# Mutations in a minibinder against a Paenibacillus bZIP transcription factor

Target sequence (possibly one domain of the protein): MYVIFYEYIGGTKGRVRGWKEPEDDEPDYDLMFVLVDELPELYRDGNVSYVDINTGDITFEPIPQPEPSGETLPDKVDRLEQENAQLRGQIEGANAEVARLNDDFTAFLEEYYLGGA

Starting binder sequence: SMTMSEKFYELLKKAKKNPKDKKERKKLLLQLFKVYINIVGYPISLLEFYLKQNGNKDDKYKSELKTAKKEFKKYKKKEKKVKSQ

The site had two parts. A long target helix offered hydrophobic side chains, including Leu87, Ile91, Leu101, Phe105 and Phe108, among polar and charged ones. Beside it lay strands and loops carrying Tyr6, Tyr8, Met32 to Leu35 and Ile53 to Thr55. The 85-residue binder had three helices, and its second ran across both parts.

All structures and binding effects were computed, and none was measured. Each design was made from the best one so far, called the parent, and compared with it.

## N38Q

Carrying N38Q, the modelled complex appeared as stable as the parent's. Binder Asn38, in the second helix, had packed on target Phe33 and Leu35. The longer glutamine lay against Phe33 and Val34 and hydrogen-bonded to the Leu35 backbone, while some packing was lost elsewhere. Either amide seemed to suit this strand, and the mutation was not kept.

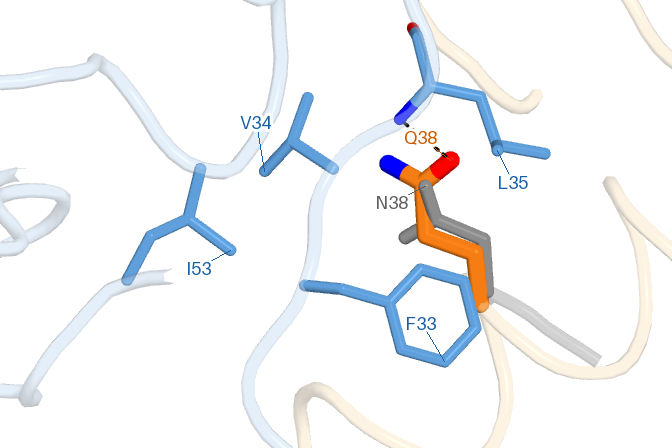
N38Q with target Phe33, Val34, Leu35 and Ile53, showing the old side chain in gray, the new one in orange and the target residues in blue. Throughout, dashed lines are the polar contacts of just the one model drawn; the text counts only contacts that most of the models share.

## L46I

L46I improved predicted target engagement. Leucine and isoleucine at this second-helix position touched the same target residues, Tyr8, Leu87, Gln90 and Ile91, so the contacts alone did not explain the gain. Isoleucine is equally hydrophobic but branches closer to the backbone, which may have fitted better between the target's strand and helix. This design became the parent.

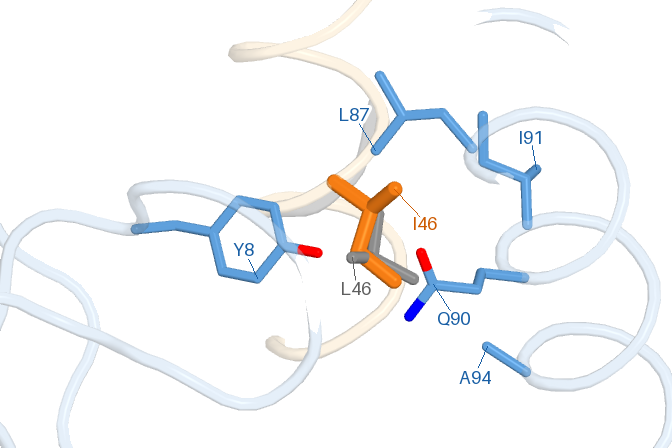
L46I with target Tyr8, Leu87, Gln90, Ile91 and Ala94.

## Y9R

In the Y9R mutant, predicted binding was preserved. Binder Tyr9, in the first helix, had packed on target Leu101 and Asp104 and hydrogen-bonded to the latter. Arginine kept the Leu101 contact and formed a salt bridge with Glu97, but came close to the like-charged Arg100. These effects probably offset one another, and the parent stayed.

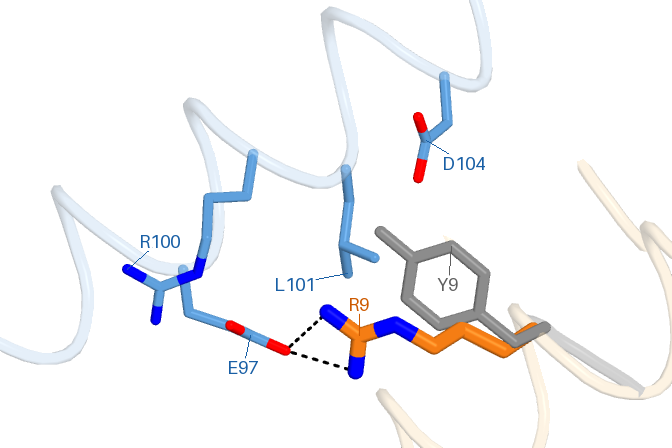
Y9R with target Glu97, Arg100, Leu101 and Asp104.

## Y9R, K34S and Q53R

Here Y9R, K34S and Q53R together raised predicted binding. Binder Arg9 made the same contacts as before. In the second helix, Lys34 had only grazed the target, whereas the small serine settled against target Leu35. Binder Gln53 had hydrogen-bonded to target Asn84, and arginine instead formed a salt bridge with Glu83.

Since Y9R alone had been neutral, the gain plausibly involved the closer fit at 34 or the charge pair at 53, but neither was tested separately. All three mutations were carried forward.

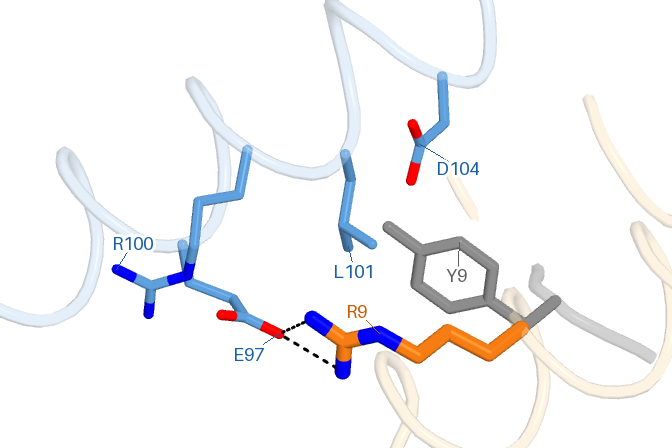
Y9R with target Glu97, Arg100, Leu101 and Asp104.

## M4K, F49Y and Y75F

With M4K, F49Y and Y75F, the modelled complex appeared less stable than the parent's. Binder Met4, in the first helix, had packed on target Asn54 and Thr55. Lysine kept the packing and backbone hydrogen bond with Asn54 and bonded to the Leu35 backbone, but left Thr55. Binder position 49 still touched target Tyr8, Ile9 and Leu87, and position 75 still touched Phe105.

A new charge at 4 or a hydroxyl among the hydrophobic neighbours of 49 may have been costly, though no single cause could be assigned. The set was discarded.

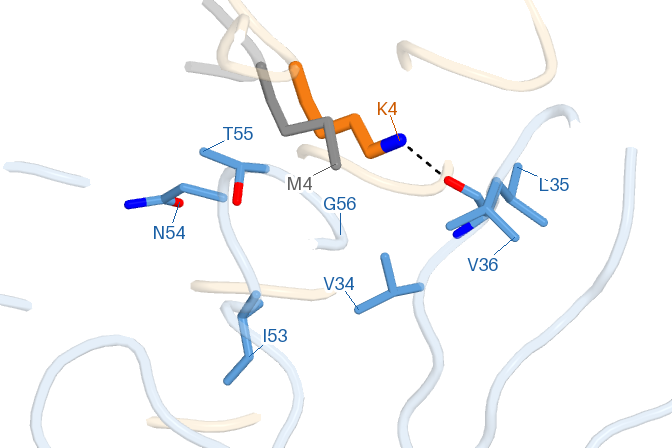
M4K with target Val34, Leu35, Ile53, Asn54 and Thr55.

## N54H

The effect of N54H on predicted engagement was negligible. Binder Asn54, in the second helix, had hydrogen-bonded to target Asn84. Histidine, which can also donate or accept a hydrogen bond, kept that link and added packing on the same residue. The extra contact brought no clear benefit, so asparagine stayed.

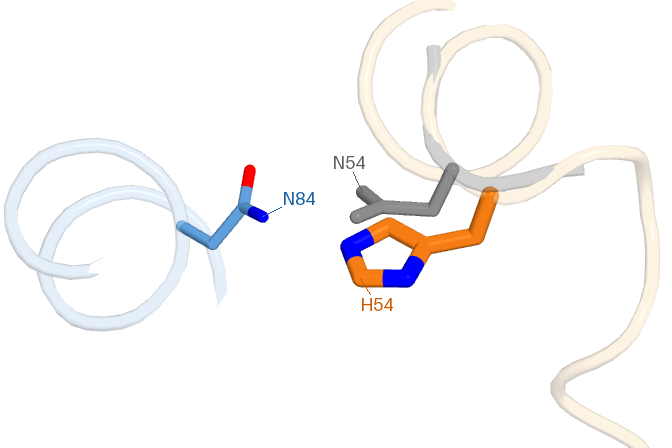
N54H with target Asn84.

## Y36N

The Y36N mutant retained the parent's predicted binding. Binder Tyr36, in the second helix, had packed on target Leu101, Asn102 and Phe105 and hydrogen-bonded to Asn102. The much smaller asparagine kept that bond and the Phe105 contact. Binder Ile39 and Pro43 gained packing on target Val98, perhaps making up for the missing ring. The parent was unchanged.

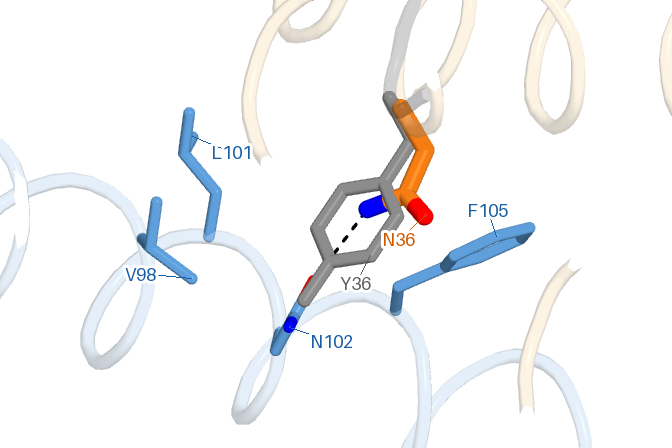
Y36N with target Val98, Leu101, Asn102 and Phe105.

## E79D

Here E79D raised predicted binding. Binder Glu79, in the third helix, had only brushed target Met1 and Leu35, and aspartate made no consistent contact, so the contacts offered little explanation. In the starting design Glu79 had been close to target Glu26, and a shorter side chain might keep its negative charge farther from that acidic loop. This design became the parent.

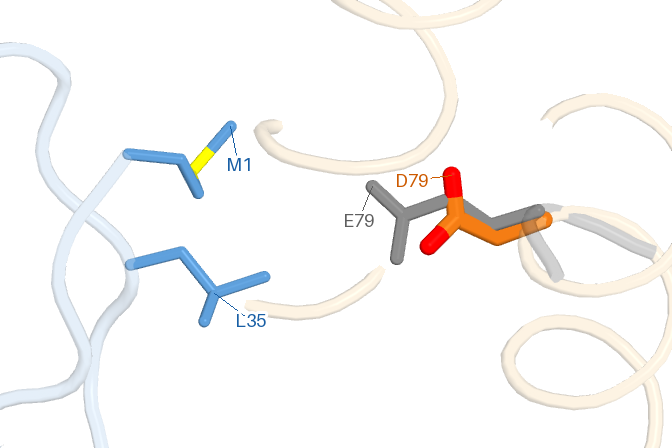
E79D with target Met1 and Leu35.

## R25Y

Carrying R25Y, the complex was predicted to be about as stable as the parent's. Binder Arg25, in the second helix, had scarcely reached target Tyr112. Tyrosine packed on both Phe108 and Tyr112, a natural pairing of aromatic rings. However, binder Leu32 lost its contact with Phe108, so packing may simply have been redistributed. The mutation was not adopted.

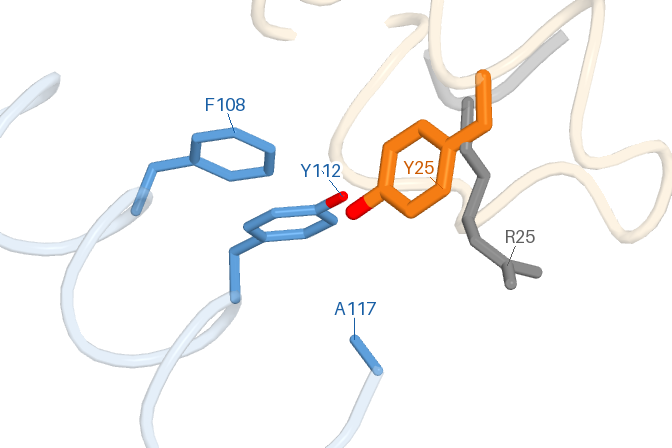
R25Y with target Phe108, Tyr112 and Ala117.

## Y36W

Y36W left predicted engagement comparable to the parent's. Tryptophan covered target Leu101, Asn102 and Phe105 as tyrosine had and also reached Val98, but gave up the hydrogen bond to Asn102. The position evidently had room for a larger ring without rewarding it, and tyrosine was retained.

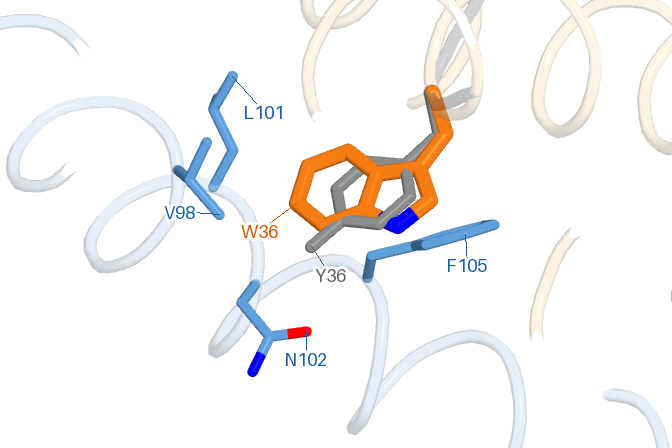
Y36W with target Val98, Leu101, Asn102 and Phe105.

## L32Y

In the L32Y mutant, predicted binding was greatly diminished. Binder Leu32, in the second helix, had packed on target Phe105 and Phe108, and tyrosine touched the same pair. Contacts shifted far away, including loss of the hydrogen bond from binder Tyr42 to the target Gly11 backbone. The bulky, polar-tipped ring may have fitted poorly against the phenylalanines and displaced the helix. Leucine was kept.

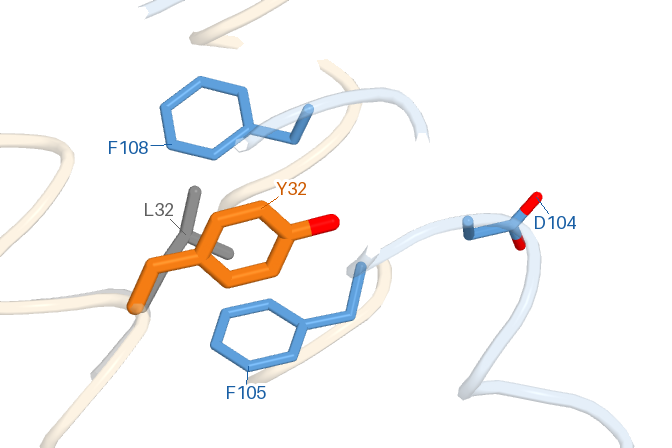
L32Y with target Asp104, Phe105 and Phe108.

## L12I

Here L12I kept predicted binding steady. Binder Leu12, in the first helix, had packed on target Asp104 and Phe108, while isoleucine reached only Phe108. Hydrophobic contact with that ring seemed sufficient, whichever way the side chain branched. The parent stayed.

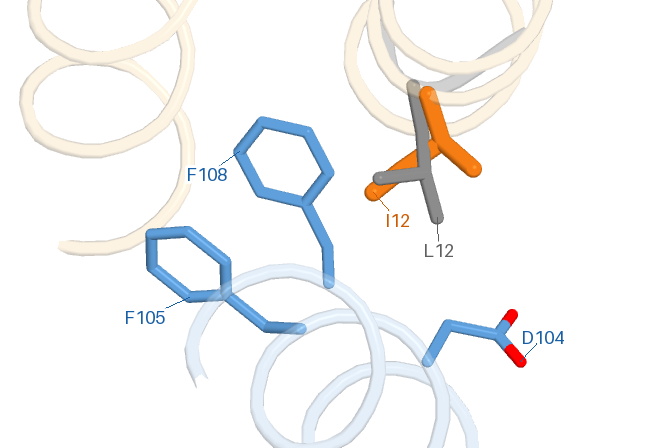
L12I with target Asp104, Phe105 and Phe108.

## M4K, R9Y and Y42A

With M4K, R9Y and Y42A, the modelled complex appeared far less stable than the parent's. Binder Lys4 again left target Thr55, this time bonding to the Ile53 backbone. Binder Tyr9 traded the Glu97 salt bridge for its original contacts with Asp104. In the second helix, Tyr42 had packed on target Thr12, Ile53, Asn54 and Ala94 and hydrogen-bonded to the Gly11 backbone, whereas alanine made no lasting contact.

Removing a ring that joined the target's loops to its helix was the likeliest cause, especially as the exchange at 9 had earlier been neutral. M4K could also have contributed. None of the mutations was kept.

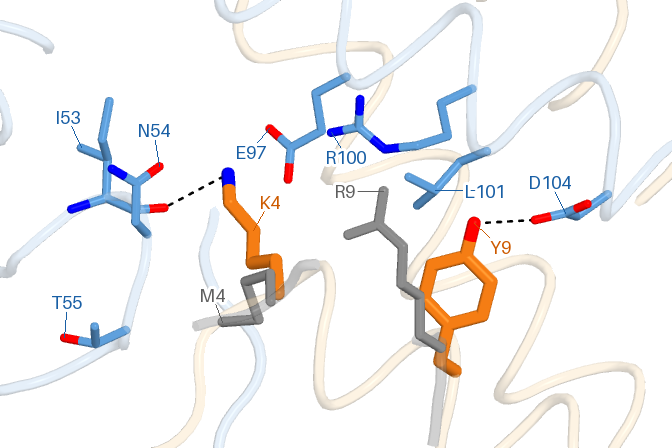
M4K and R9Y with target Ile53, Asn54, Thr55, Glu97, Arg100, Leu101 and Asp104.

## N54E

Predicted engagement with N54E was similar to the parent's. Binder Glu54 lost the hydrogen bond that asparagine had made to target Asn84 and found no stable partner. Together with the histidine result, this suggested that the position contributed little to the interface. Asparagine remained.

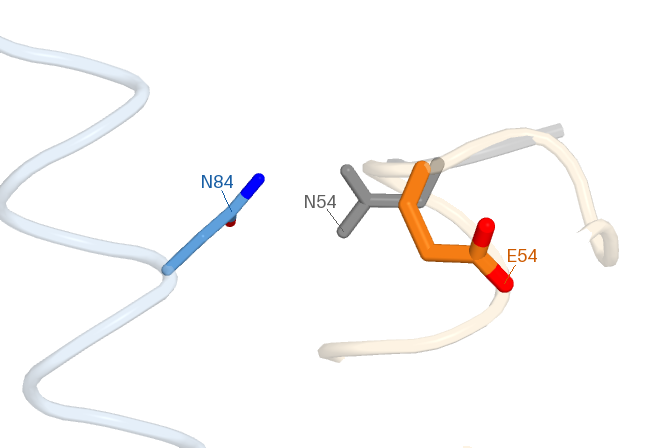
N54E with target Asn84.

## E64K

The E64K mutant showed essentially unchanged predicted binding. Binder Glu64, in the third helix, had hydrogen-bonded to target Asn95, and lysine formed a salt bridge with Glu92 instead. With a polar partner available for either charge, the exchange was apparently even. It was not carried forward.

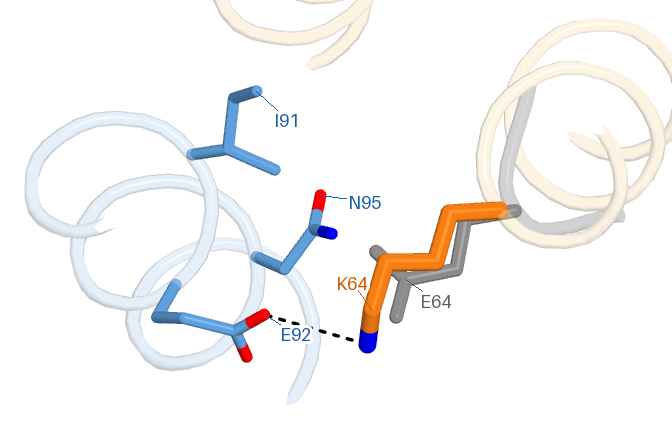
E64K with target Ile91, Glu92 and Asn95.

## S5A, S45G and F49D

Here S5A, S45G and F49D together sharply lowered predicted binding. At binder position 5, alanine still touched target Glu97 but could not make serine's hydrogen bond. Binder Ser45 had hydrogen-bonded to target Tyr6 and packed on Tyr6 and Tyr8, while glycine hardly met the target. Binder Phe49 had covered target Tyr8, Ile9 and Leu87, and aspartate reached only Tyr8.

A charge on that hydrophobic patch was probably unfavorable, and glycine tends to weaken helices, but the three effects could not be separated. The set was discarded.

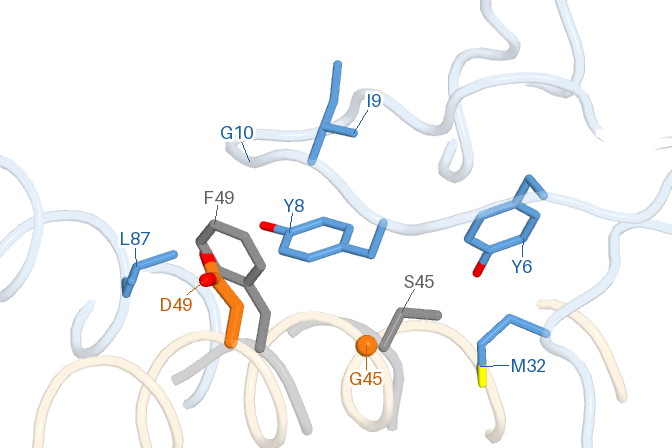
F49D and S45G with target Tyr6, Tyr8, Ile9, Gly10, Met32 and Leu87.

## Y36F

Carrying Y36F, the modelled complex appeared as stable as the parent's. Phenylalanine kept the packing on target Leu101, Asn102 and Phe105 but, lacking the hydroxyl, lost the hydrogen bond to Asn102. Across the variants at 36, neither that bond nor a ring appeared essential, although all of them touched Phe105. Tyrosine stayed.

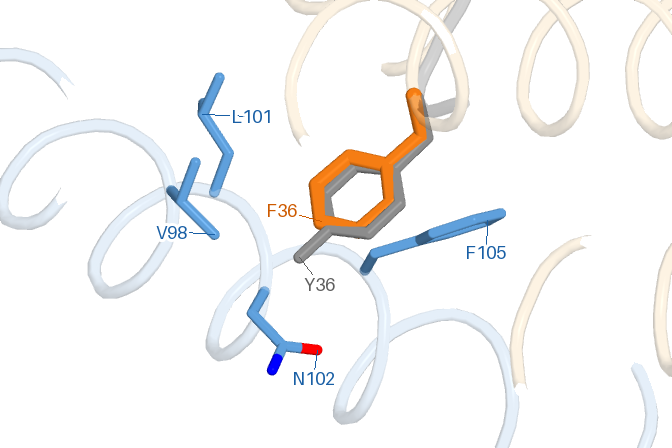
Y36F with target Val98, Leu101, Asn102 and Phe105.

## K80R

K80R had little effect on predicted engagement. Binder Lys80, in the third helix, had made only fleeting contact with the target's acidic loop at Asp24 to Glu26. Arginine kept the positive charge and hydrogen-bonded to the Glu26 backbone. Such a peripheral bond, competing with water, may be worth little. The parent was retained.

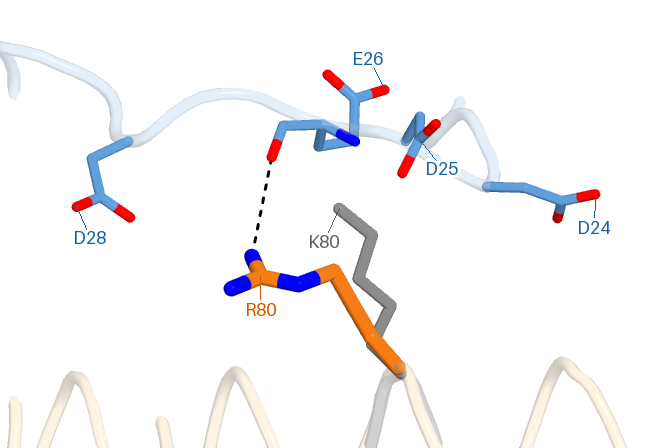
K80R with target Asp24, Asp25, Glu26 and Asp28.

## The best design

The best design carried Y9R, K34S, L46I, Q53R and E79D. It was predicted to bind far better than the starting binder, and its interface was modelled with confidence.

Its sequence: SMTMSEKFRELLKKAKKNPKDKKERKKLLLQLFSVYINIVGYPISILEFYLKRNGNKDDKYKSELKTAKKEFKKYKKKDKKVKSQ

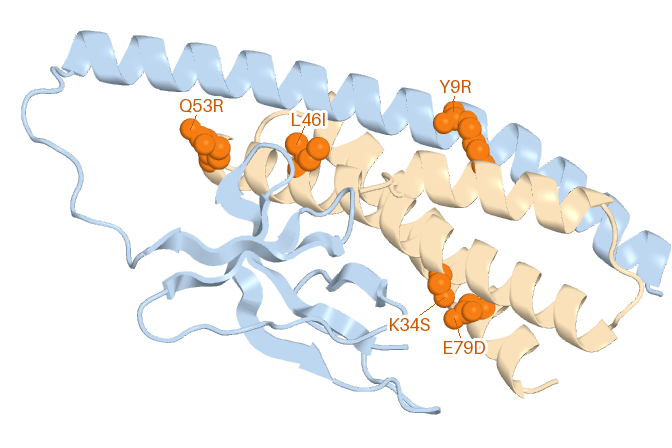
The whole final complex, with the target in pale blue, the binder in pale orange and the side chains that differ from the start as orange spheres.

## What this target wants from a binder

The predictions favored a second helix with well-fitted hydrophobic side chains. Binder position 32 preferred leucine to tyrosine against target Phe105 and Phe108, and position 46 preferred isoleucine to leucine between Tyr8 and the target helix. Binder Tyr42, Ser45 and Phe49 also appeared worth keeping for their hold on the target's loops and strands, although they were changed only in combination. Binder Phe8, Phe33 and Tyr50 packed along the target helix but were never varied.

Around this core, the predictions favored aspartate at binder position 79, and serine at 34 together with arginine at 53, facing target Leu35 and Glu83 respectively. Binder positions 9, 12, 25, 36, 38, 54, 64 and 80 tolerated the substitutions tried, and a new hydrogen bond or salt bridge there did not by itself improve predicted binding.

The clearest thing to avoid was tyrosine at 32. With less certainty, the predictions also argued against removing the ring at 42, glycine at 45, a polar or charged replacement at 49, and lysine at 4.